# Substitutions in a nanobody designed against a RelE/ParE family toxin

The target is a type II toxin-antitoxin system toxin of the RelE/ParE family, from unclassified Elusimicrobiota, and the sequence may represent one domain of it.

Target sequence: MWAIEYVHEAVKQLKSLPASDRRKVITKLEKTAETENPTLFPHVNFLAGKLKGFYRLRVSNIRVIFQMEHGSRTITVFTVLHRKNAYRKK

Starting nanobody (VHH, 113 residues): QVQLVESGGGLVQPGRSLRLSCAASGYTFELYGMAWYRQAPGKQRELVASISVYDSTTYADSVKGRFTISRDNGKNTVYLQMNSLKPEDTAVYYCNVRYTNYWGQGTQVTVSS

Computed backbone of the complex, before any changes:
């Protein structure tokens, strides 16, 4: 089982979602964390380019950008946004 | 820093009730599920009850119908109501933030005549 942590921006983004969407995202992240290898979980993709070293989890129209630290077995969530805004520079 | 502080343990007679509380701070409480574990001397720590972010609950078979987990997001607190206590419920009870390594220090529950 993997630990889940959220950076401050991800917390803000989660709190800004409708409650039902927030629940879907958190639930899907928890299921991802329960797998032995989160990189093999459905709707998880490795990212390239500027986001190399990050993963994306799709939850409905919402994209979750995260990294994995294997030594501590921790998923760190950096971004939670609608798919059309997921890669916008902040 | 994350802090979890359990309270409400004590010595009680069989058949009595106790209510455990776990006050949480240092993280965003409403984004995580919570759990209660217990560990009796010489035994492995075991899950007693859990509550998800959307208030779905699970219970160990040995406590179903007697124990109830609940939480209050406004007070950053999770509760364990323990009814019809038995000597075999004697243990240190720990709260845990689900999907983390954050644990409380534990509170002793002793059920003895």
């Amino acid at each position: 089982m993997w630990a889940i942590e959220y950076v401050h921006e991800a917390v803000k983004q989660l709190k800004s979602l409708p409650a039902s969407d927030r629940r879907k995202v958190i639930t899907k992240l928890e299921k991802t964390a329960e797998t032995e290898n989160p990189t093999l979980f459905p709707h998880v993709n490795f990212l390239a380019g500027k986001l190399k070293g990050f993963y994306r989890l799709r939850v409905s129209n919402i994209r979750v950008i995260f990294q994995m630290e294997h030594g501590s077995r921790t998923i760190t969530v950096f971004t939670v946004l609608h798919r059309k805004n997921a890669y916008r520079k902040k | 820093q994350v802090q979890l502080v359990e309270s409400g343990g004590g010595l009680v007679q069989p058949g009595r009730s106790l209510r455990l509380s776990c006050a949480a701070s240092g993280y965003t409480f409403e984004l995580y599920g919570m759990a209660w574990y217990r560990q009796a001397p010489g035994k492995q720590r075991e899950l007693v009850a859990s509550i998800s972010v959307y208030d779905s609950t699970t219970y160990a078979d040995s406590v179903k119908g007697r124990f109830t987990i609940s939480r209050d997001n406004g007070k950053n607190t999770v509760y364990l109501q323990m009814n019809s206590l038995k000597p075999e419920d004697t243990a240190v009870y720990y709260c845990n933030v689900r999907y983390t390594n954050y644990w409380g220090q534990g509170t002793q529950v002793t059920v003895s005549s």

The site comprises the target's N-terminus and first strand (M1 to Y6), helical residues from V11 to E34, and the loop residue S72. Numbering is sequential along each chain and follows no antibody scheme. All structures and effects on binding are computed, not measured, and reflect how a structure prediction model judges the interface. Each trial modifies the baseline, the best design so far, and is compared with it.

Trial 1. The substitutions are E30Y and Y32W in CDR1, with Y99E and Y102H in CDR3. Binder E30 forms a salt bridge with target K15, while Y32 lies against target Y6 and hydrogen-bonds to the I4 backbone. Y99 contacts target M1, I4, E30 and E34, pairs backbones with I4 and hydrogen-bonds to E34; Y102 hydrogen-bonds to target E5. Predicted affinity decreases sharply, and the baseline stays. The variant cannot be placed reliably, and no single substitution can be blamed.

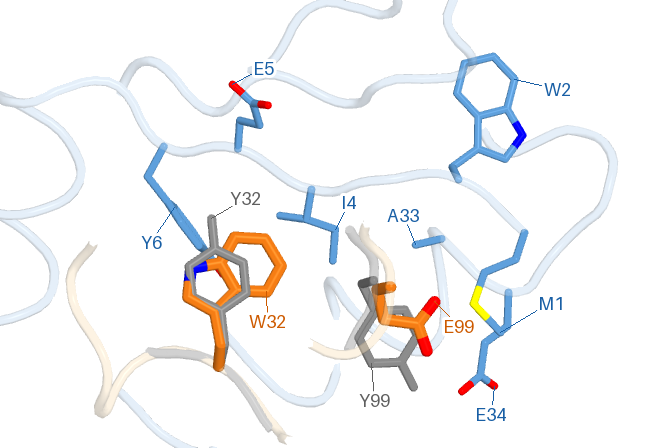
Y99E and Y32W, overlaid on the baseline pose near target M1, I4, Y6 and E34, with old side chains gray, new ones orange and target residues blue. Throughout, dashed lines are the polar contacts of just the one model drawn; some don't hold up in repeat predictions, and the text doesn't count them.

Trial 2. Y99R alone replaces the ring that rests on target M1, I4, E30 and E34. The variant is expected to be a much weaker binder and is dropped. Its position on the target is uncertain. Arginine could in principle pair with the glutamates, but probably covers the nonpolar M1 and I4 poorly.

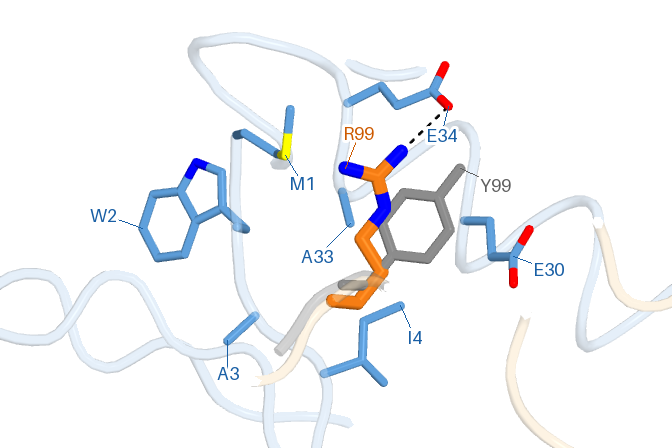
Y99R with target M1, I4, E30 and E34.

Trial 3. Y99D exchanges the same ring for a short, acidic side chain. This is computed to be highly unfavorable, so tyrosine remains. No dependable complex emerges. Aspartate likely gives up the nonpolar contact while bringing negative charge toward target E30 and E34.

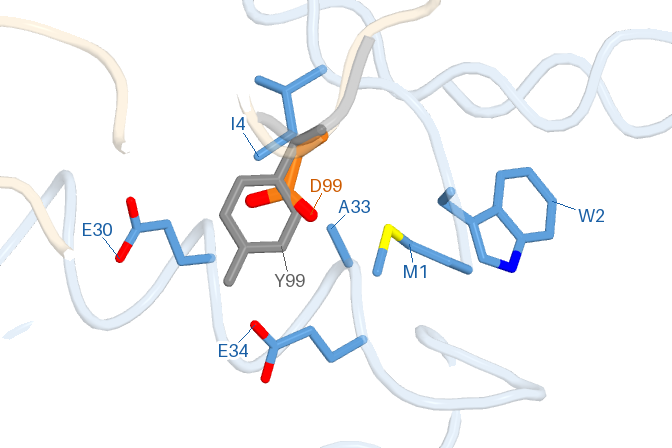
Y99D beside target M1, I4, E30 and E34.

Trial 4. T28F, E30W, Y54Q and Y99M span all three CDRs. Binder T28 touches target V11, binder E30 pairs with K15, Y54 leans on target R23, and Y99 covers the patch around M1 and I4. The set is expected to reduce affinity greatly and is discarded. With the binding mode unresolved, the individual effects cannot be separated.

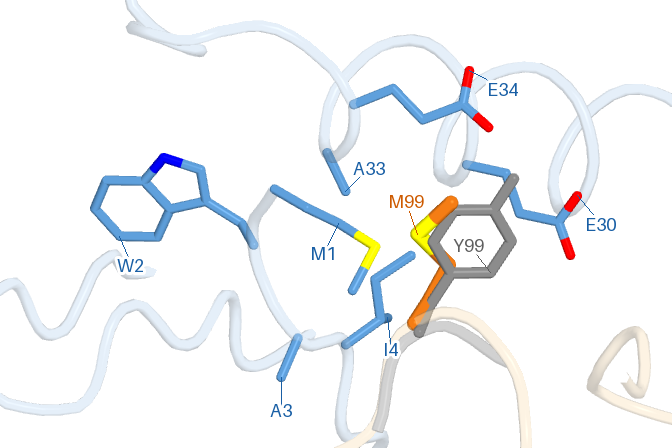
Y99M amid target M1, I4, E30 and E34.

Trial 5. L31Y alters a CDR1 leucine nestled among target Y6, V11, L14 and I26. Predicted affinity decreases steeply, and leucine is retained. The model finds no convincing arrangement for the pair. These target residues form a hydrophobic pocket, which may leave the tyrosine hydroxyl without room or a hydrogen-bonding partner.

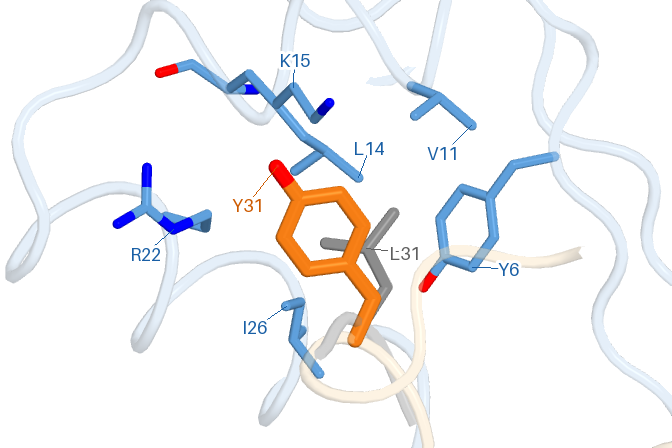
L31Y with target Y6, V11, L14 and I26.

Trial 6. L31K, Y32Q, Y54F and R98G are made together. L31 occupies the target's hydrophobic pocket, Y32 engages I4 and Y6, Y54 contacts R23, and R98 in CDR3 only grazes target E34. A far weaker binder is expected, leaving the baseline unchanged. The variant has no trustworthy placement. Burying a lysine charge in the pocket is one plausible cost, though it is not tested alone.

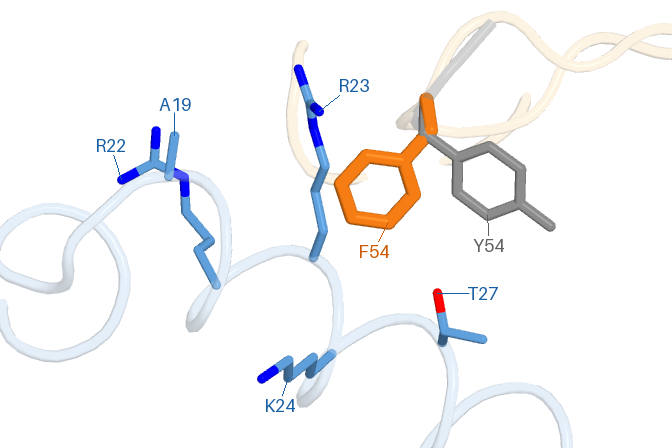
Y54F, superimposed on the baseline pose, near target R22, R23, K24 and T27.

Trial 7. E30H replaces the binder glutamate that forms the salt bridge with target K15. The substitution is computed to be strongly unfavorable and is not kept. The complex becomes poorly defined. A mostly neutral histidine cannot offset the lysine's charge, which may matter in this baseline, although the ring itself could also fit badly.

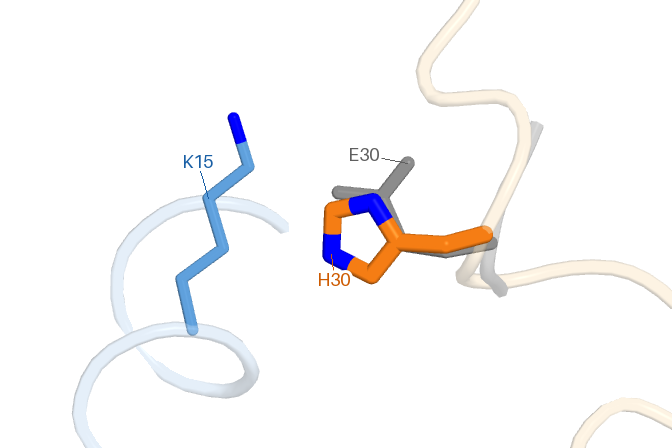
E30H and target K15.

Trial 8. L31N puts an amide in place of the leucine that contacts target Y6, V11, L14 and I26. It is expected to reduce affinity substantially, and the baseline holds. No reliable binding mode is found. Asparagine is close to leucine in size, so its polarity is the likelier problem in this pocket.

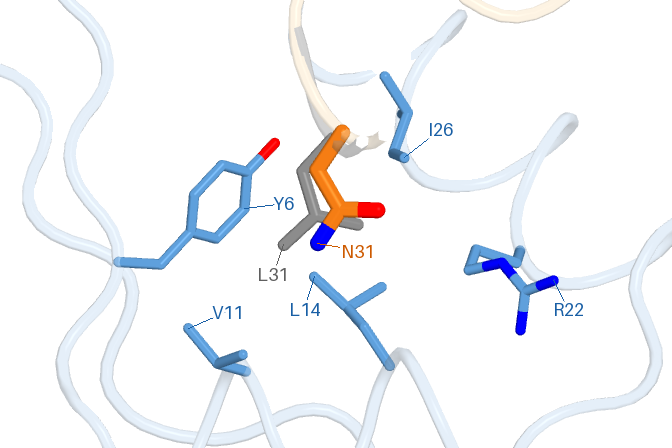
L31N, laid onto the baseline pose, among target Y6, V11, L14 and I26.

Trial 9. Y99L substitutes a branched aliphatic group for the ring on target M1, I4, E30 and E34. Predicted affinity decreases by a wide margin, so the variant is set aside. L99 keeps the backbone pairing with I4 and touches M1, I4, E30 and A33, but no longer reaches E34, which forms a salt bridge with binder R98. Binder L31 loses contact with target Y6. These shifts do not fully explain so large a drop, but suggest that hydrophobicity alone is insufficient at position 99.

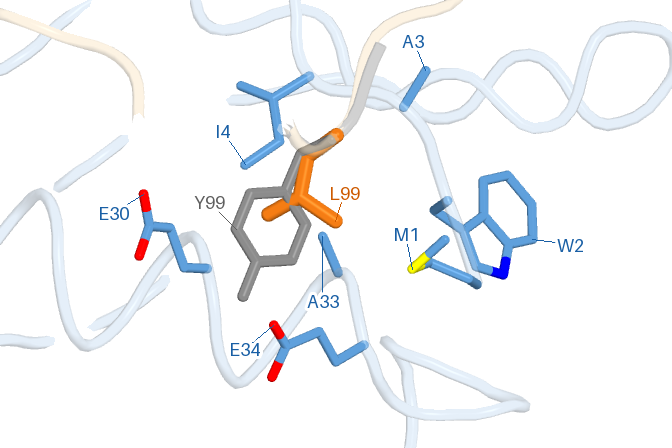
Y99L with target M1, I4, E30, A33 and E34.

Trial 10. Y32S shortens the CDR1 residue that lies against target Y6 and hydrogen-bonds to the I4 backbone. The result is expected to be a considerably weaker binder, and Y32 stays. The model cannot settle on a complex. Serine retains a hydroxyl, but probably lacks both the reach and the surface to engage the target strand as tyrosine does.

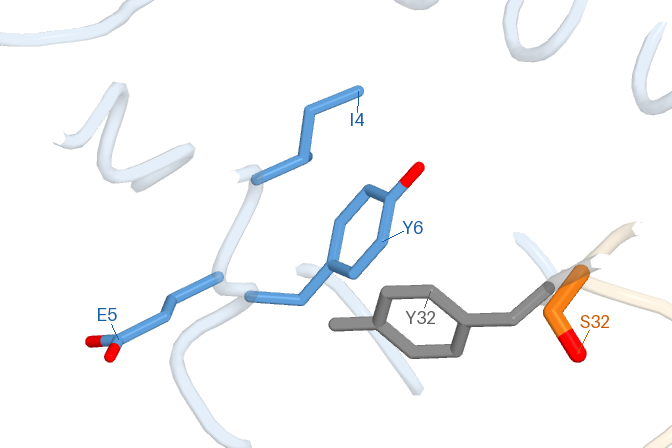
Y32S next to target I4, E5 and Y6.

Trial 11. Y99F removes only the hydroxyl from the residue that covers target M1 and I4 and hydrogen-bonds to E34. Predicted affinity increases, and this variant becomes the baseline. F99 preserves the backbone pairing with I4 and the contacts with M1, I4, E30 and E34, and adds target A33. The hydrogen bond to E34 disappears, as does that between binder Y102 and target E5. Alongside the leucine result, this suggests that the patch prefers a flat, nonpolar ring and does not need the hydroxyl.

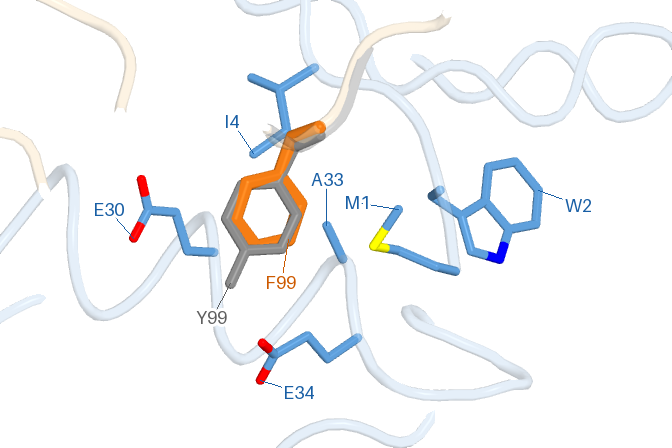
Y99F with target M1, I4, E30 and E34.

Trial 12. T28F, Y32D, Y54Q and F99H are combined. T28 touches target V11, Y32 engages I4 and Y6, Y54 rests on R23 and now hydrogen-bonds to its backbone, and F99 covers the M1 and I4 patch. The combination is computed to be very unfavorable, and the Y99F design remains the baseline. No credible placement results. Losing the ring at 32 and making the ring at 99 polar may both contribute, but neither substitution is isolated.

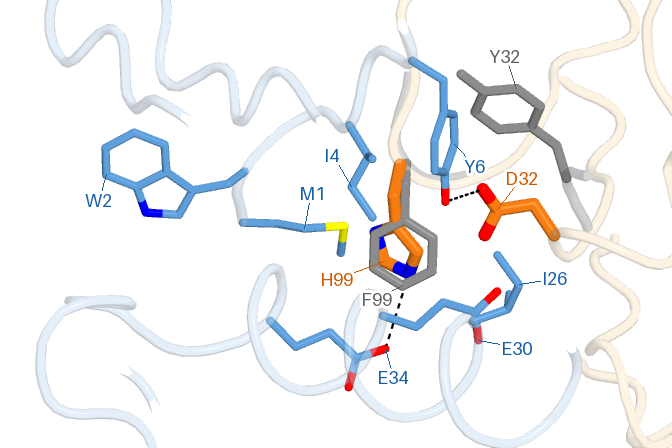
F99H and Y32D near target M1, I4, Y6, E30 and E34.

Trial 13. L31F and G33S in CDR1 accompany T100S and N101H in CDR3. In this baseline L31 contacts target Y6, V11 and L14. G33 only brushes target E30, T100 lightly touches A3 and I4, and N101 has no consistent partner. The set is expected to enhance affinity, and all four substitutions are carried forward. F31 keeps the leucine's contacts and extends to target K15, R22 and I26, while S33 hydrogen-bonds to target E30 through both backbone and side chain. H101 rests on A3, which S100 just grazes, and Y54 gains target T27. Binder T28 loses V11 and binder E30 loses its salt bridge with K15, so neither contact seems essential here. A fuller pocket and the new hydrogen bonds are plausible reasons for the gain, but the credit cannot be divided.

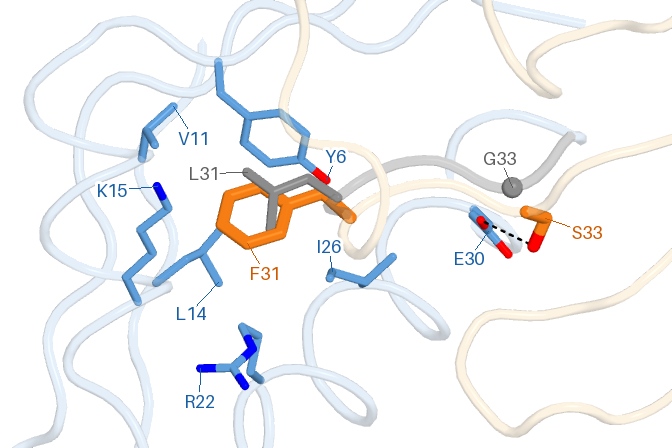
L31F and G33S with target Y6, V11, L14, K15, R22, I26 and E30.

Trial 14. Y54D changes the CDR2 tyrosine that now lies on target R23 and T27 and hydrogen-bonds to the K24 backbone. The variant is expected to be a stronger binder and takes over as the baseline. D54 makes only marginal contact with R23, so direct contacts do not explain the gain. Its negative charge may complement the basic stretch of target R22, R23 and K24 at a distance.

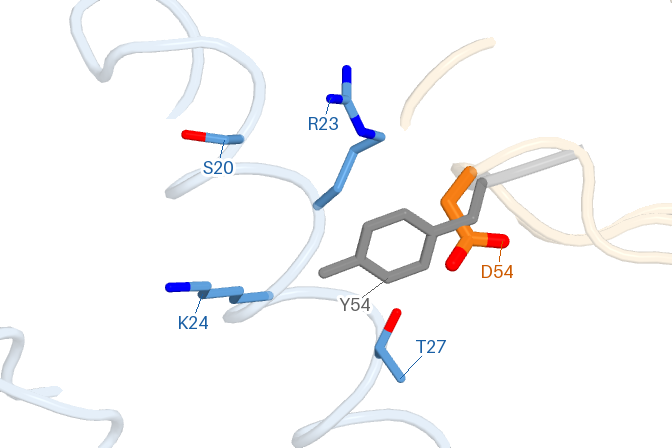
Y54D near target S20, R23, K24 and T27.

Trial 15. The substitutions are F31Y, S33D, V53S and S100F. F31 fills the target's hydrophobic pocket, S33 hydrogen-bonds to target E30, V53 in CDR2 contacts R23 and I26, and S100 sits at the edge of A3. Predicted affinity decreases heavily, and none is adopted. The binding mode is uncertain. A hydroxyl in the pocket, as in trial 5, and an aspartate facing target E30 are possible causes, neither tested alone in this baseline.

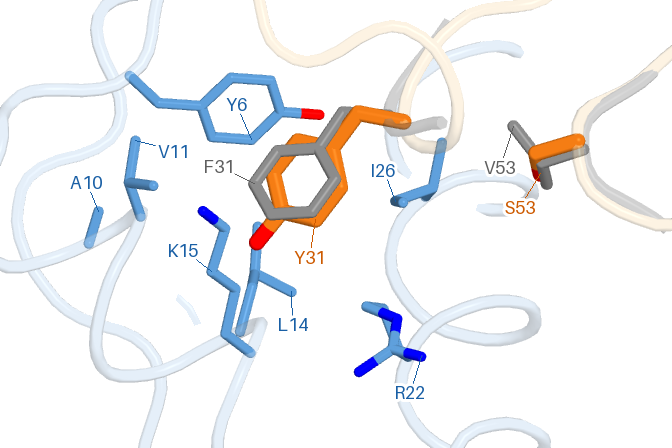
F31Y and V53S, overlaid on the baseline pose, with target Y6, V11, L14, R22 and I26.

Trial 16. E30D, Y32L, R98T and S100K are introduced together. Binder E30 now only skims target K15 and I26, and S100 skims A3. Y32 still engages I4 and Y6, and R98 forms a salt bridge with target E34. The set is expected to reduce affinity markedly and is rejected. No well-defined complex is obtained. Leucine cannot supply the tyrosine's hydroxyl, nor threonine the arginine's charge, so either loss could contribute.

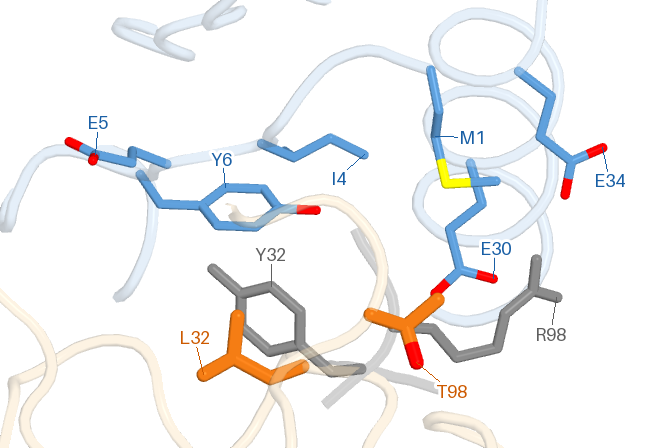
Y32L and R98T near target I4, Y6, E30 and E34.

The best design overall is that of trial 14, carrying L31F, G33S, Y54D, Y99F, T100S and N101H. It is expected to be a much stronger binder than the starting nanobody, and its interface is modelled with confidence.

Final sequence: QVQLVESGGGLVQPGRSLRLSCAASGYTFEFYSMAWYRQAPGKQRELVASISVDDSTTYADSVKGRFTISRDNGKNTVYLQMNSLKPEDTAVYYCNVRFSHYWGQGTQVTVSS

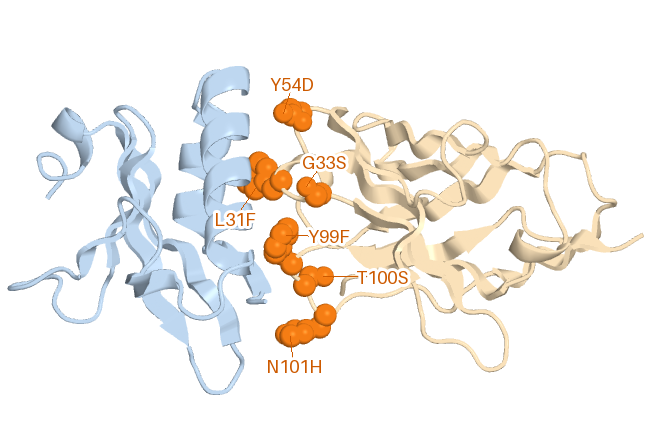
The final complex, with the target pale blue, the binder pale orange and side chains that differ from the start as orange spheres.

The predictions favor a binder with nonpolar rings at two positions. F99 covers target M1, I4, E30, A33 and E34 while pairing backbones with I4, and F31, adopted as part of a set, fills the pocket around Y6, V11, L14 and I26. Y32 adds a ring against target Y6 and a hydrogen bond to the I4 backbone, and the small hydrophobic V53 contacts R23 and I26. Polar residues serve the target's glutamates, with S33 donating hydrogen bonds to E30 and R98 pairing with E34. At position 54, near the basic helix, aspartate is favored over tyrosine.

The predictions argue against charged residues or leucine at 99, tyrosine or asparagine at 31, and serine at 32. Histidine at binder position 30 is also disfavored in the starting design, although the salt bridge it removes later appears dispensable. Substitutions seen only in unfavorable combinations remain individually unresolved.